The target was the transferrin-binding protein-like solute binding protein from Paracoccus.

Target sequence: MGLLEDWENAPYTTVSQMPQTGTATYRGVAMYGEGEVLSSAEMQANFANDSISGRLHNFQAQNGTPISGEVAIRNGVITGAEYSATLAGQLSAAGERASVSGTAYGDFSGRQAEIVDGSISAQVETSYGTEYVSGEMILKR

Starting minibinder sequence: MKKYPLSPYFRLYLELLDEGASIDEIFDALFELMEEIYGDEAEEVAREGAGNAAFTGEYPPRFRRR

Predicted structure:
């Protein structure tokens, strides 16, 4: 049961293969920057109305600083076999609060859309200013 | 074909997860890859990385060398 192996071996889902009804919950992982921060990821798709949403949570920093909070994946829309969504949330670390906003978008893979991936583009605002962060995620059901 | 290539860092992360590595082992391996790519400057690049600074509030961040 390897997430990487499953993702690599599953072709992109075609539009005709996408479910037309039902819901699915995907769980996986995300990485930010060059791996300085990692997190868990969860998404829920509703194929009847082409919506998708979720959260990024359980953030862990390479330098060991505890991070609390989560980032919501909101207002996601499935178009064909792809999706786009917005990101919004708040994190706290080392006595500082960070407001996170941004976008996520990606593709489904597998003959029944078993896997979803994502590219993350986020803006993180703290008392020290604004930083831009990229990320990657892969989730499966 | 084929899916777009994952970044080398994300691929390594996923490989180690599939192998059951601990979070500390994963972070150590990711930093070692950074050293391979950036050489002696890896600690400074990681310290100045927007991801680390943006999420932790520590600026500049500190990394352990191996």
């Amino acid at each position: 049961m390897g997430l990487l192996e499953d993702w690599e071996n599953a072709p992109y889902t075609t539009v005709s293969q996408m479910p037309q009804t039902g819901t699915a919950t995907y769980r996986g992982v995300a990485m930010y920057g060059e791996g300085e921060v990692l997190s868990s990821a969860e998404m829920q798709a509703n194929f009847a109305n082409d919506s998708i949403s979720g959260r990024l949570h359980n953030f862990q920093a390479q330098n060991g600083t505890p991070i609390s909070g989560e980032v919501a994946i909101r207002n996601g829309v499935i178009t064909g076999a792809e999706y786009s969504a917005t990101l919004a949330g708040q994190l706290s670390a080392a006595g500082e609060r960070a407001s996170v906003s941004g976008t996520a978008y990606g593709d489904f893979s597998g003959r029944q859309a078993e896997i979803v991936d994502g590219s993350i583009s986020a803006q993180v605002e703290t008392s020290y200013g604004t930083e831009y962060v990229s990320g990657e995620m892969i989730l499966k059901r | 074909m084929k899916k777009y290539p994952l970044s080398p860092y994300f691929r390594l992360y996923l490989e180690l997860l599939d192998e059951g590595a601990s979070i500390d082992e994963i972070f150590d391996a990711l930093f070692e890859l950074m050293e391979e790519i950036y050489g002696d400057e890896a600690e400074e690049v990681a310290r100045e990385g927007a991801g680390n600074a943006a999420f932790t509030g520590e600026y500049p961040p500190r990394f352990r060398r191996r």

Every structure and every verdict on binding below came from computational prediction, not from measurement.

## Candidate 1: I23M and L30V

Both substitutions were in the binder's second helix, where I23 rested against target Q60 and L30 against target G35. The candidate was predicted to bind worse, so the starting design remained the incumbent. M23 lay against target L38 instead, and V30 only grazed target E34 and G35. The short, branched valine may have fitted this helical site less well than leucine, although M23 could also have been responsible.

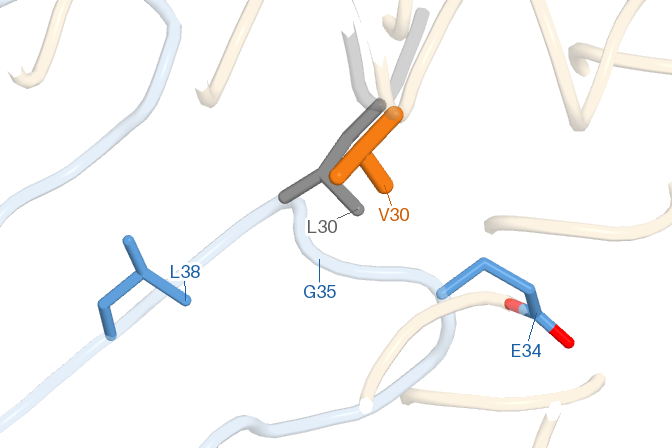
L30V is shown with the old side chain in gray, the new one in orange, and target E34, G35 and L38 in blue. Dashes in these pictures mark polar contacts in a single prediction; some don't hold up in repeat predictions, and the text doesn't count them.

## Candidate 2: Y4F and E15A

Y4, in the binder's N-terminal loop, made a backbone hydrogen bond to target Y12, while E15 in the first helix touched target L4. Predicted binding was about the same, and neither substitution was kept. F4 preserved the bond, which needs no side-chain hydroxyl. A15 hardly reached target L4, suggesting that the glutamate's contact contributed little.

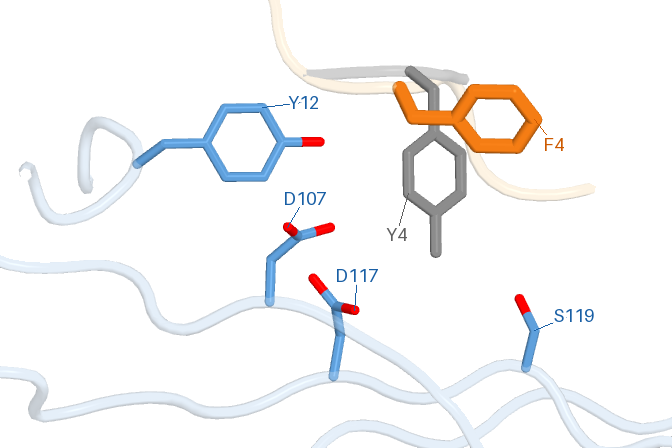
Y4F is shown near target Y12, D107, D117 and S119.

## Candidate 3: L14M and N52Q

Binder L14, in the first helix, lay against target L4, and loop residue N52 against target E36. The candidate was predicted to bind about as well as the incumbent, which stayed. The flexible M14 reached a hydrophobic patch of target L3, L4, V29 and I138, and Q52 still met target E36. Binder D18 gained contacts with target L4 and E5, while binder R11 left target L4. The contacts did not explain why broader packing brought no benefit.

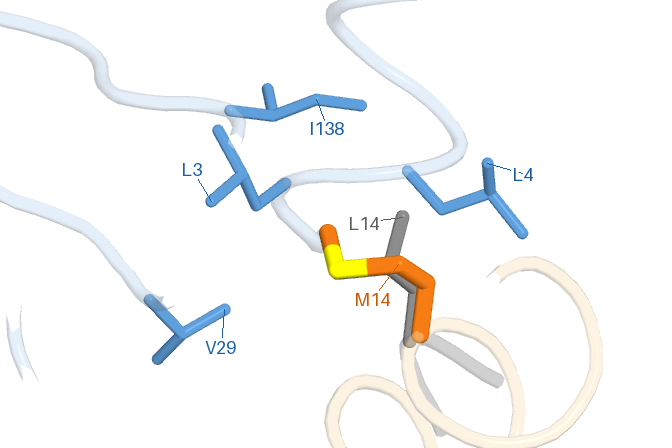
L14M is shown with target L3, L4, V29 and I138.

## Candidate 4: Y4W and T56F

Larger aromatics replaced two binder loop residues: Y4, bonded through its backbone to target Y12, and T56, which touched target T65. This made no appreciable difference to predicted binding, and the incumbent stood. W4 kept the backbone bond, and F56 met target I67, L91, S92 and A93 as the binder shifted position. Binder F55 gained target A98 but lost target Y32 and V133, so one set of hydrophobic contacts may simply have been traded for another.

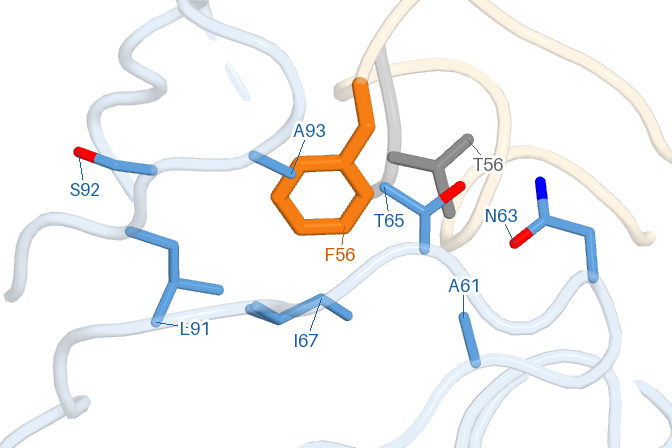
T56F is shown among target residues including T65, I67, L91, S92 and A93.

## Candidate 5: L6I and L17Y

L6, in the binder's N-terminal loop, sat against target W7 and I138, and L17 in the first helix against target V29. The pair was predicted to bind neither better nor worse and was set aside. I6 retained only target W7, Y17 stayed on target V29, and binder L14 and D18 picked up target L3. Small gains and losses in packing plausibly cancelled.

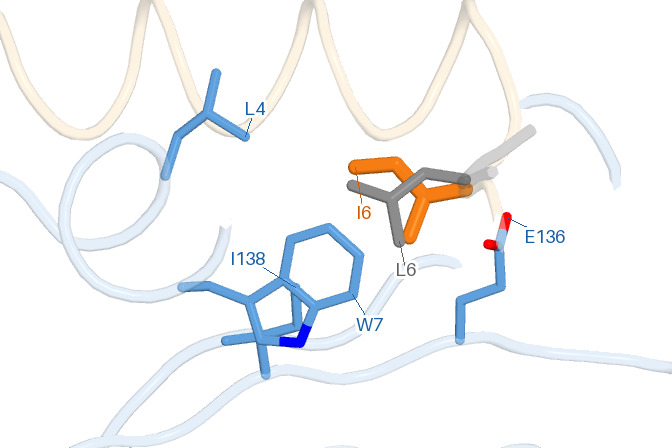
L6I is shown beside target L4, W7, E136 and I138.

## Candidate 6: K3D and E58I

Binder loop residue K3 lay against target W7 and Y12 and hydrogen-bonded to target S109 and the backbone of target W7 and A10. E58, in the binder's C-terminal loop, only brushed target N63 and T65. Predicted binding hardly changed, leaving the incumbent in place. D3 lost nearly all the lysine's contacts, but binder K2 took over the backbone bonds and the packing against target W7, probably compensating. I58 touched target T65.

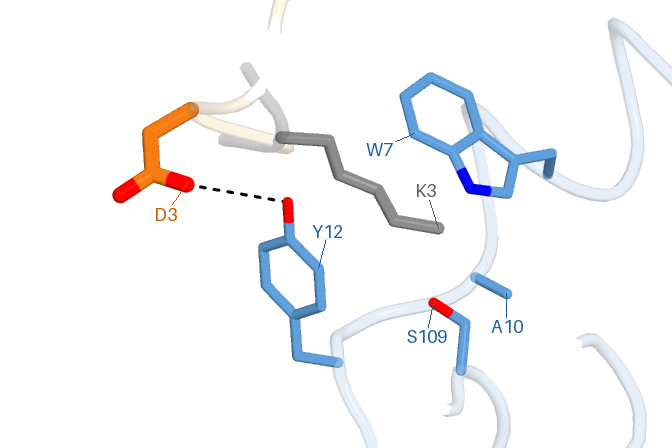
K3D is shown with target W7, A10, Y12 and S109.

## Candidate 7: L30F and E58L

In the incumbent, second-helix L30 contacted target G35, and loop residue E58 skimmed target N63 and T65. With both replaced, the design was predicted to bind worse and was dropped. F30 contacted target M31, G35 and L38, while L58 scarcely reached target N63. The added contacts did not account for the decline. Together with candidate 1, this hinted that position 30 preferred leucine's size and shape, though neither candidate changed it alone.

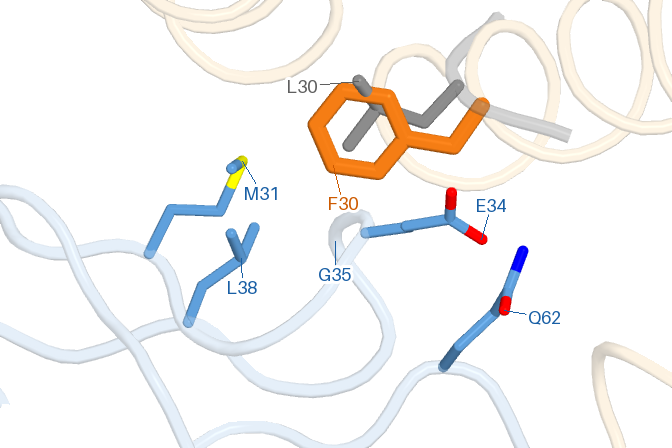
L30F is shown near target M31, E34, G35, L38 and Q62.

## Candidate 8: R11N and F27I

R11, in the binder's first helix, touched target L4 and formed a salt bridge with target E8. F27, in the second helix, spread across target L38, Q60, A61 and Q62. The prediction was for worse binding, and the incumbent was retained. The neutral N11 lost the salt bridge, I27 held only target Q62, and binder L30 came away from target G35. Losing the charge pair, the ring's broad packing, or both could explain the result.

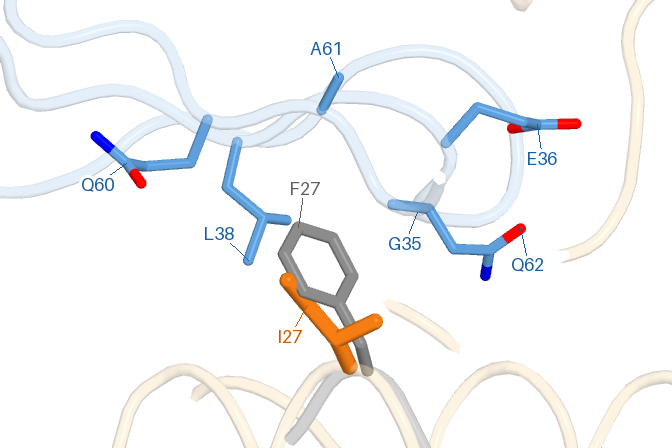
F27I is shown among target residues including L38, Q60, A61 and Q62.

## Candidate 9: K3D and A50G

Binder K3, with its contacts to target W7, A10, Y12 and S109, was replaced again, this time alongside loop residue A50, which lightly touched target V133. The candidate was predicted to bind much like the incumbent and was not adopted. Binder K2 again stepped in at target W7 and A10, although binder Y4 lost its backbone bond to target Y12. Either lysine apparently could serve this stretch of target backbone. G50 remained marginal to the interface.

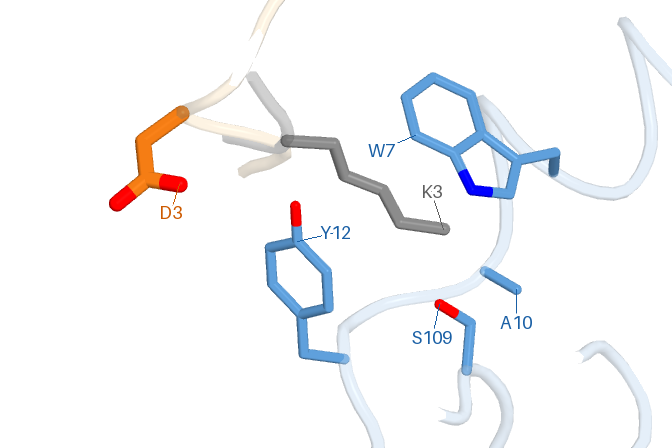
K3D is shown beside target W7, A10, Y12 and S109.

## Candidate 10: N52L and R62K

Both positions lay in the binder's C-terminal loop, with N52 against target E36 and R62 just reaching target Q62. Binding was predicted to be essentially unchanged, so the incumbent stayed. L52 still met target E36, and K62 made no lasting contact. Since asparagine, glutamine and leucine all served at position 52, its polarity seemed to matter little.

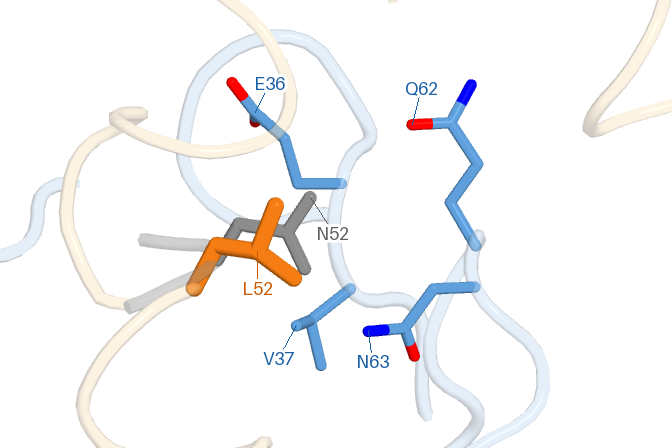
N52L is shown with target E36, V37, Q62 and N63.

## Candidate 11: Y4R and M34K

Binder loop residue Y4 had its backbone bond to target Y12, and M34 in the second helix rested against target E34. This candidate was predicted to bind better and became the incumbent, carrying both substitutions forward. R4 kept the backbone bond, lay against target W7 and formed a salt bridge with target D117. K34 formed salt bridges with target E34 and E36 and hydrogen-bonded to the backbone of target E34. Placing positive charges beside the target's carboxylates likely drove the gain, though the paired change could not show how much each contributed.

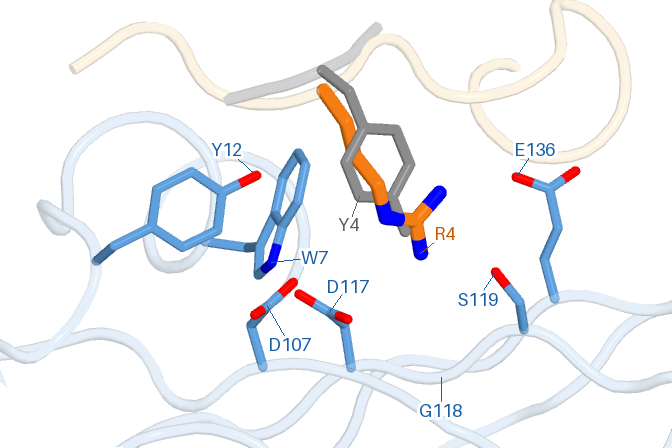
Y4R is shown among target residues including W7, Y12 and D117.

## Candidate 12: F27L and P60I

Binder F27 covered target L38, Q60, A61 and Q62 from the second helix, whereas loop residue P60 had no consistent partner. Predicted binding stayed level with the new incumbent, and neither substitution was taken up. L27 held target L38 and Q62 and made a backbone hydrogen bond to the latter, while I60 grazed target N63. Binder I23, F31 and N52 gained contacts nearby, though binder L30 lost target G35. Leucine may have replaced the ring more adequately than isoleucine, or candidate 8 may have suffered mainly from R11N.

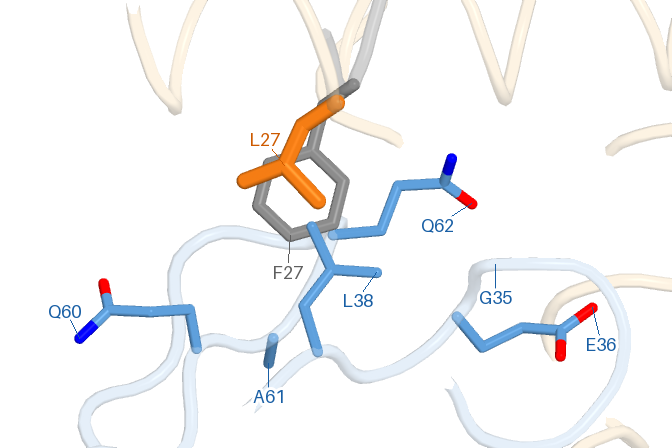
F27L is shown among target residues including L38, Q60, A61 and Q62.

## Candidate 13: R4Y and S7N

In the binder's N-terminal loop, R4 engaged target W7, Y12 and D117, and S7 hydrogen-bonded to target E136 through both backbone and side chain. The candidate was predicted to bind about equally well, and the incumbent kept its place. Y4 made only glancing contact, and N7 bonded to target E136 without the backbone interaction. Binder K34 lost its hydrogen bond but kept its salt bridges. This suggested that K34 mattered more than R4 in candidate 11, although S7N clouded the comparison.

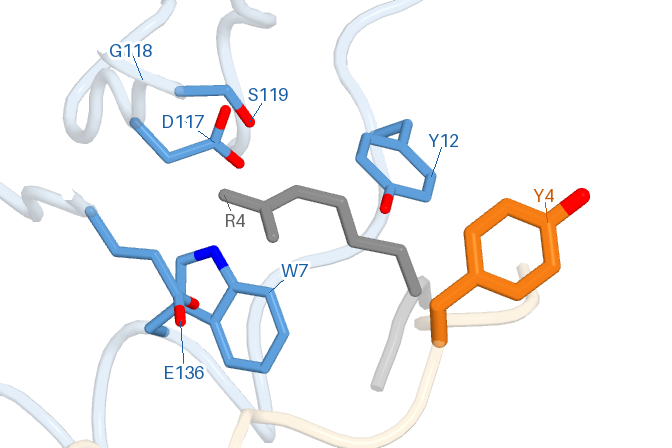
R4Y is shown near target residues including W7, Y12, D117 and E136.

## Candidate 14: R4K and L17W

Lysine replaced binder R4, the salt-bridge partner of target D117, and tryptophan replaced first-helix L17, which touched target V29. No real change in binding was predicted, and both were left behind. K4 reproduced the arginine's contacts, as suits another long, positive side chain. W17 reached target L3 as well as V29, so position 17 appeared to accept extra bulk without profiting from it.

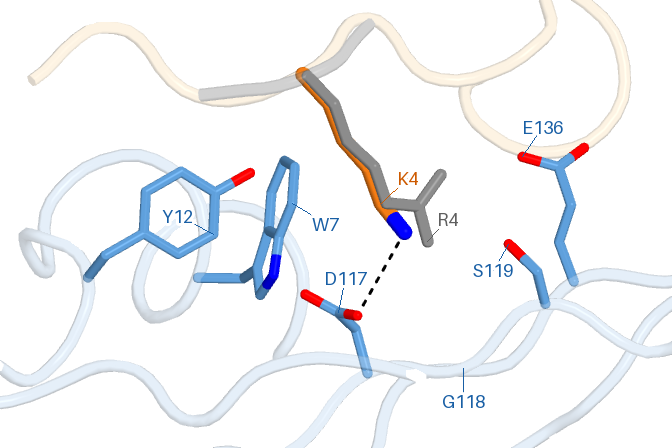
R4K is shown with target residues including W7, Y12 and D117.

## Candidate 15: G51F and T56H

In the incumbent's C-terminal loop, G51 only brushed target E131 and V133, and T56 lay against target A61 and N63. The resulting design was predicted to bind better and took over as incumbent with both substitutions. F51 nestled among target Y32, V37, F59, L91, V124 and V133, and H56 met target Y128. Binder F55 gave up target V37, V124 and V133 and lay against target L91, S92, A93, E96 and A98. The likely advantage was wider coverage: a ring filled the hydrophobic pocket from a position that had lacked a side chain, while F55 covered the adjoining surface.

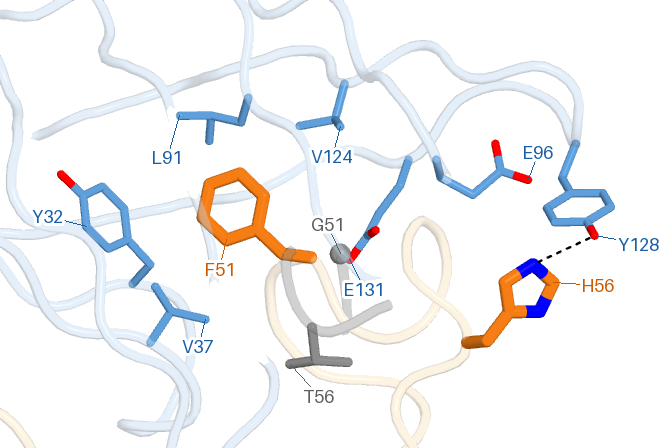
G51F and T56H are shown with target Y32, V37, L91, E96, V124, Y128 and E131.

## Candidate 16: H56S and Y59F

Binder H56 rested on target Y128, while Y59 in the same binder loop had no stable target contact. Predicted binding was again comparable to the incumbent's, so neither substitution was kept. S56 lost touch with the target, and binder F59 only skimmed target Y128. The histidine's contact thus seemed dispensable, pointing to F51 as the likelier source of the previous gain, though G51F was never tried alone.

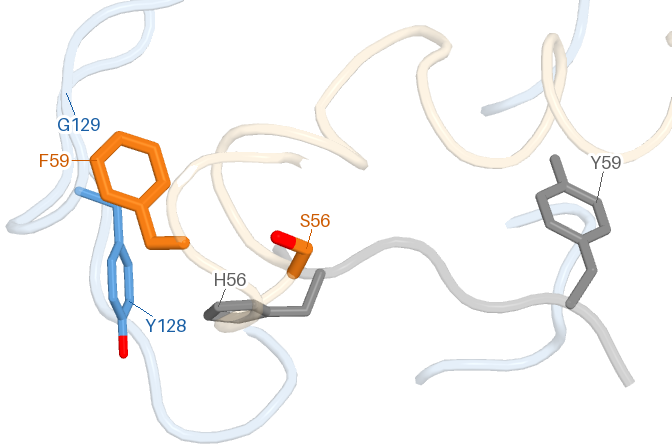
Y59F and H56S are shown near target Y128 and G129, with the old binder laid onto the new pose.

## The best design

The best design overall was candidate 15, which carried Y4R, M34K, G51F and T56H. It was predicted to bind far better than the starting design, and its interface was modelled with confidence.

Final sequence: MKKRPLSPYFRLYLELLDEGASIDEIFDALFELKEEIYGDEAEEVAREGAFNAAFHGEYPPRFRRR

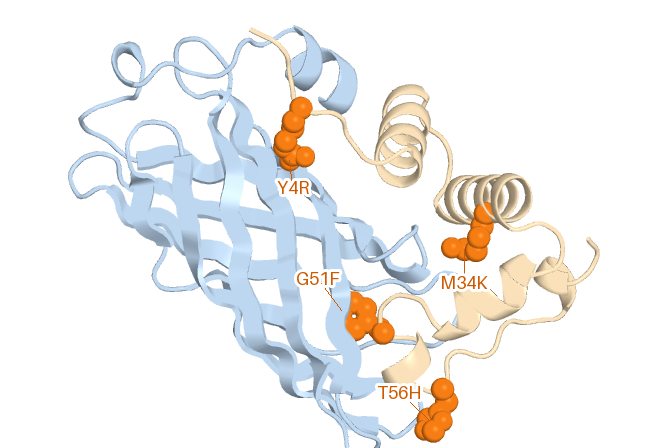
The whole final complex is shown with the target in pale blue, the binder in pale orange, and side chains that differ from the start as orange spheres.

## What the target wanted from a binder

The predictions favored an aromatic at binder position 51, in the pocket around target Y32, V37 and V124, with binder F55 alongside. They also favored a positive side chain at position 34, facing target E34 and E36. Arginine or lysine at position 4 paired with target D117 but seemed less necessary.

The rest of the modelled interface relied on binder Y9, F10 and Y13 lying across the target's strands around M31, binder D18 bonding to the backbone at the start of the target's N-terminal helix, and a lysine near target W7. The three aromatics and D18 were never varied, so their importance was inferred only from contacts.

The predictions argued against valine or phenylalanine at position 30, and against removing binder R11 and F27 together, although all these warnings came from paired substitutions. Extra hydrophobic contact at positions 14, 17 and 56 brought no evident predicted benefit. The favored changes put bulk into the target's hydrophobic pocket and positive charge beside its acidic residues.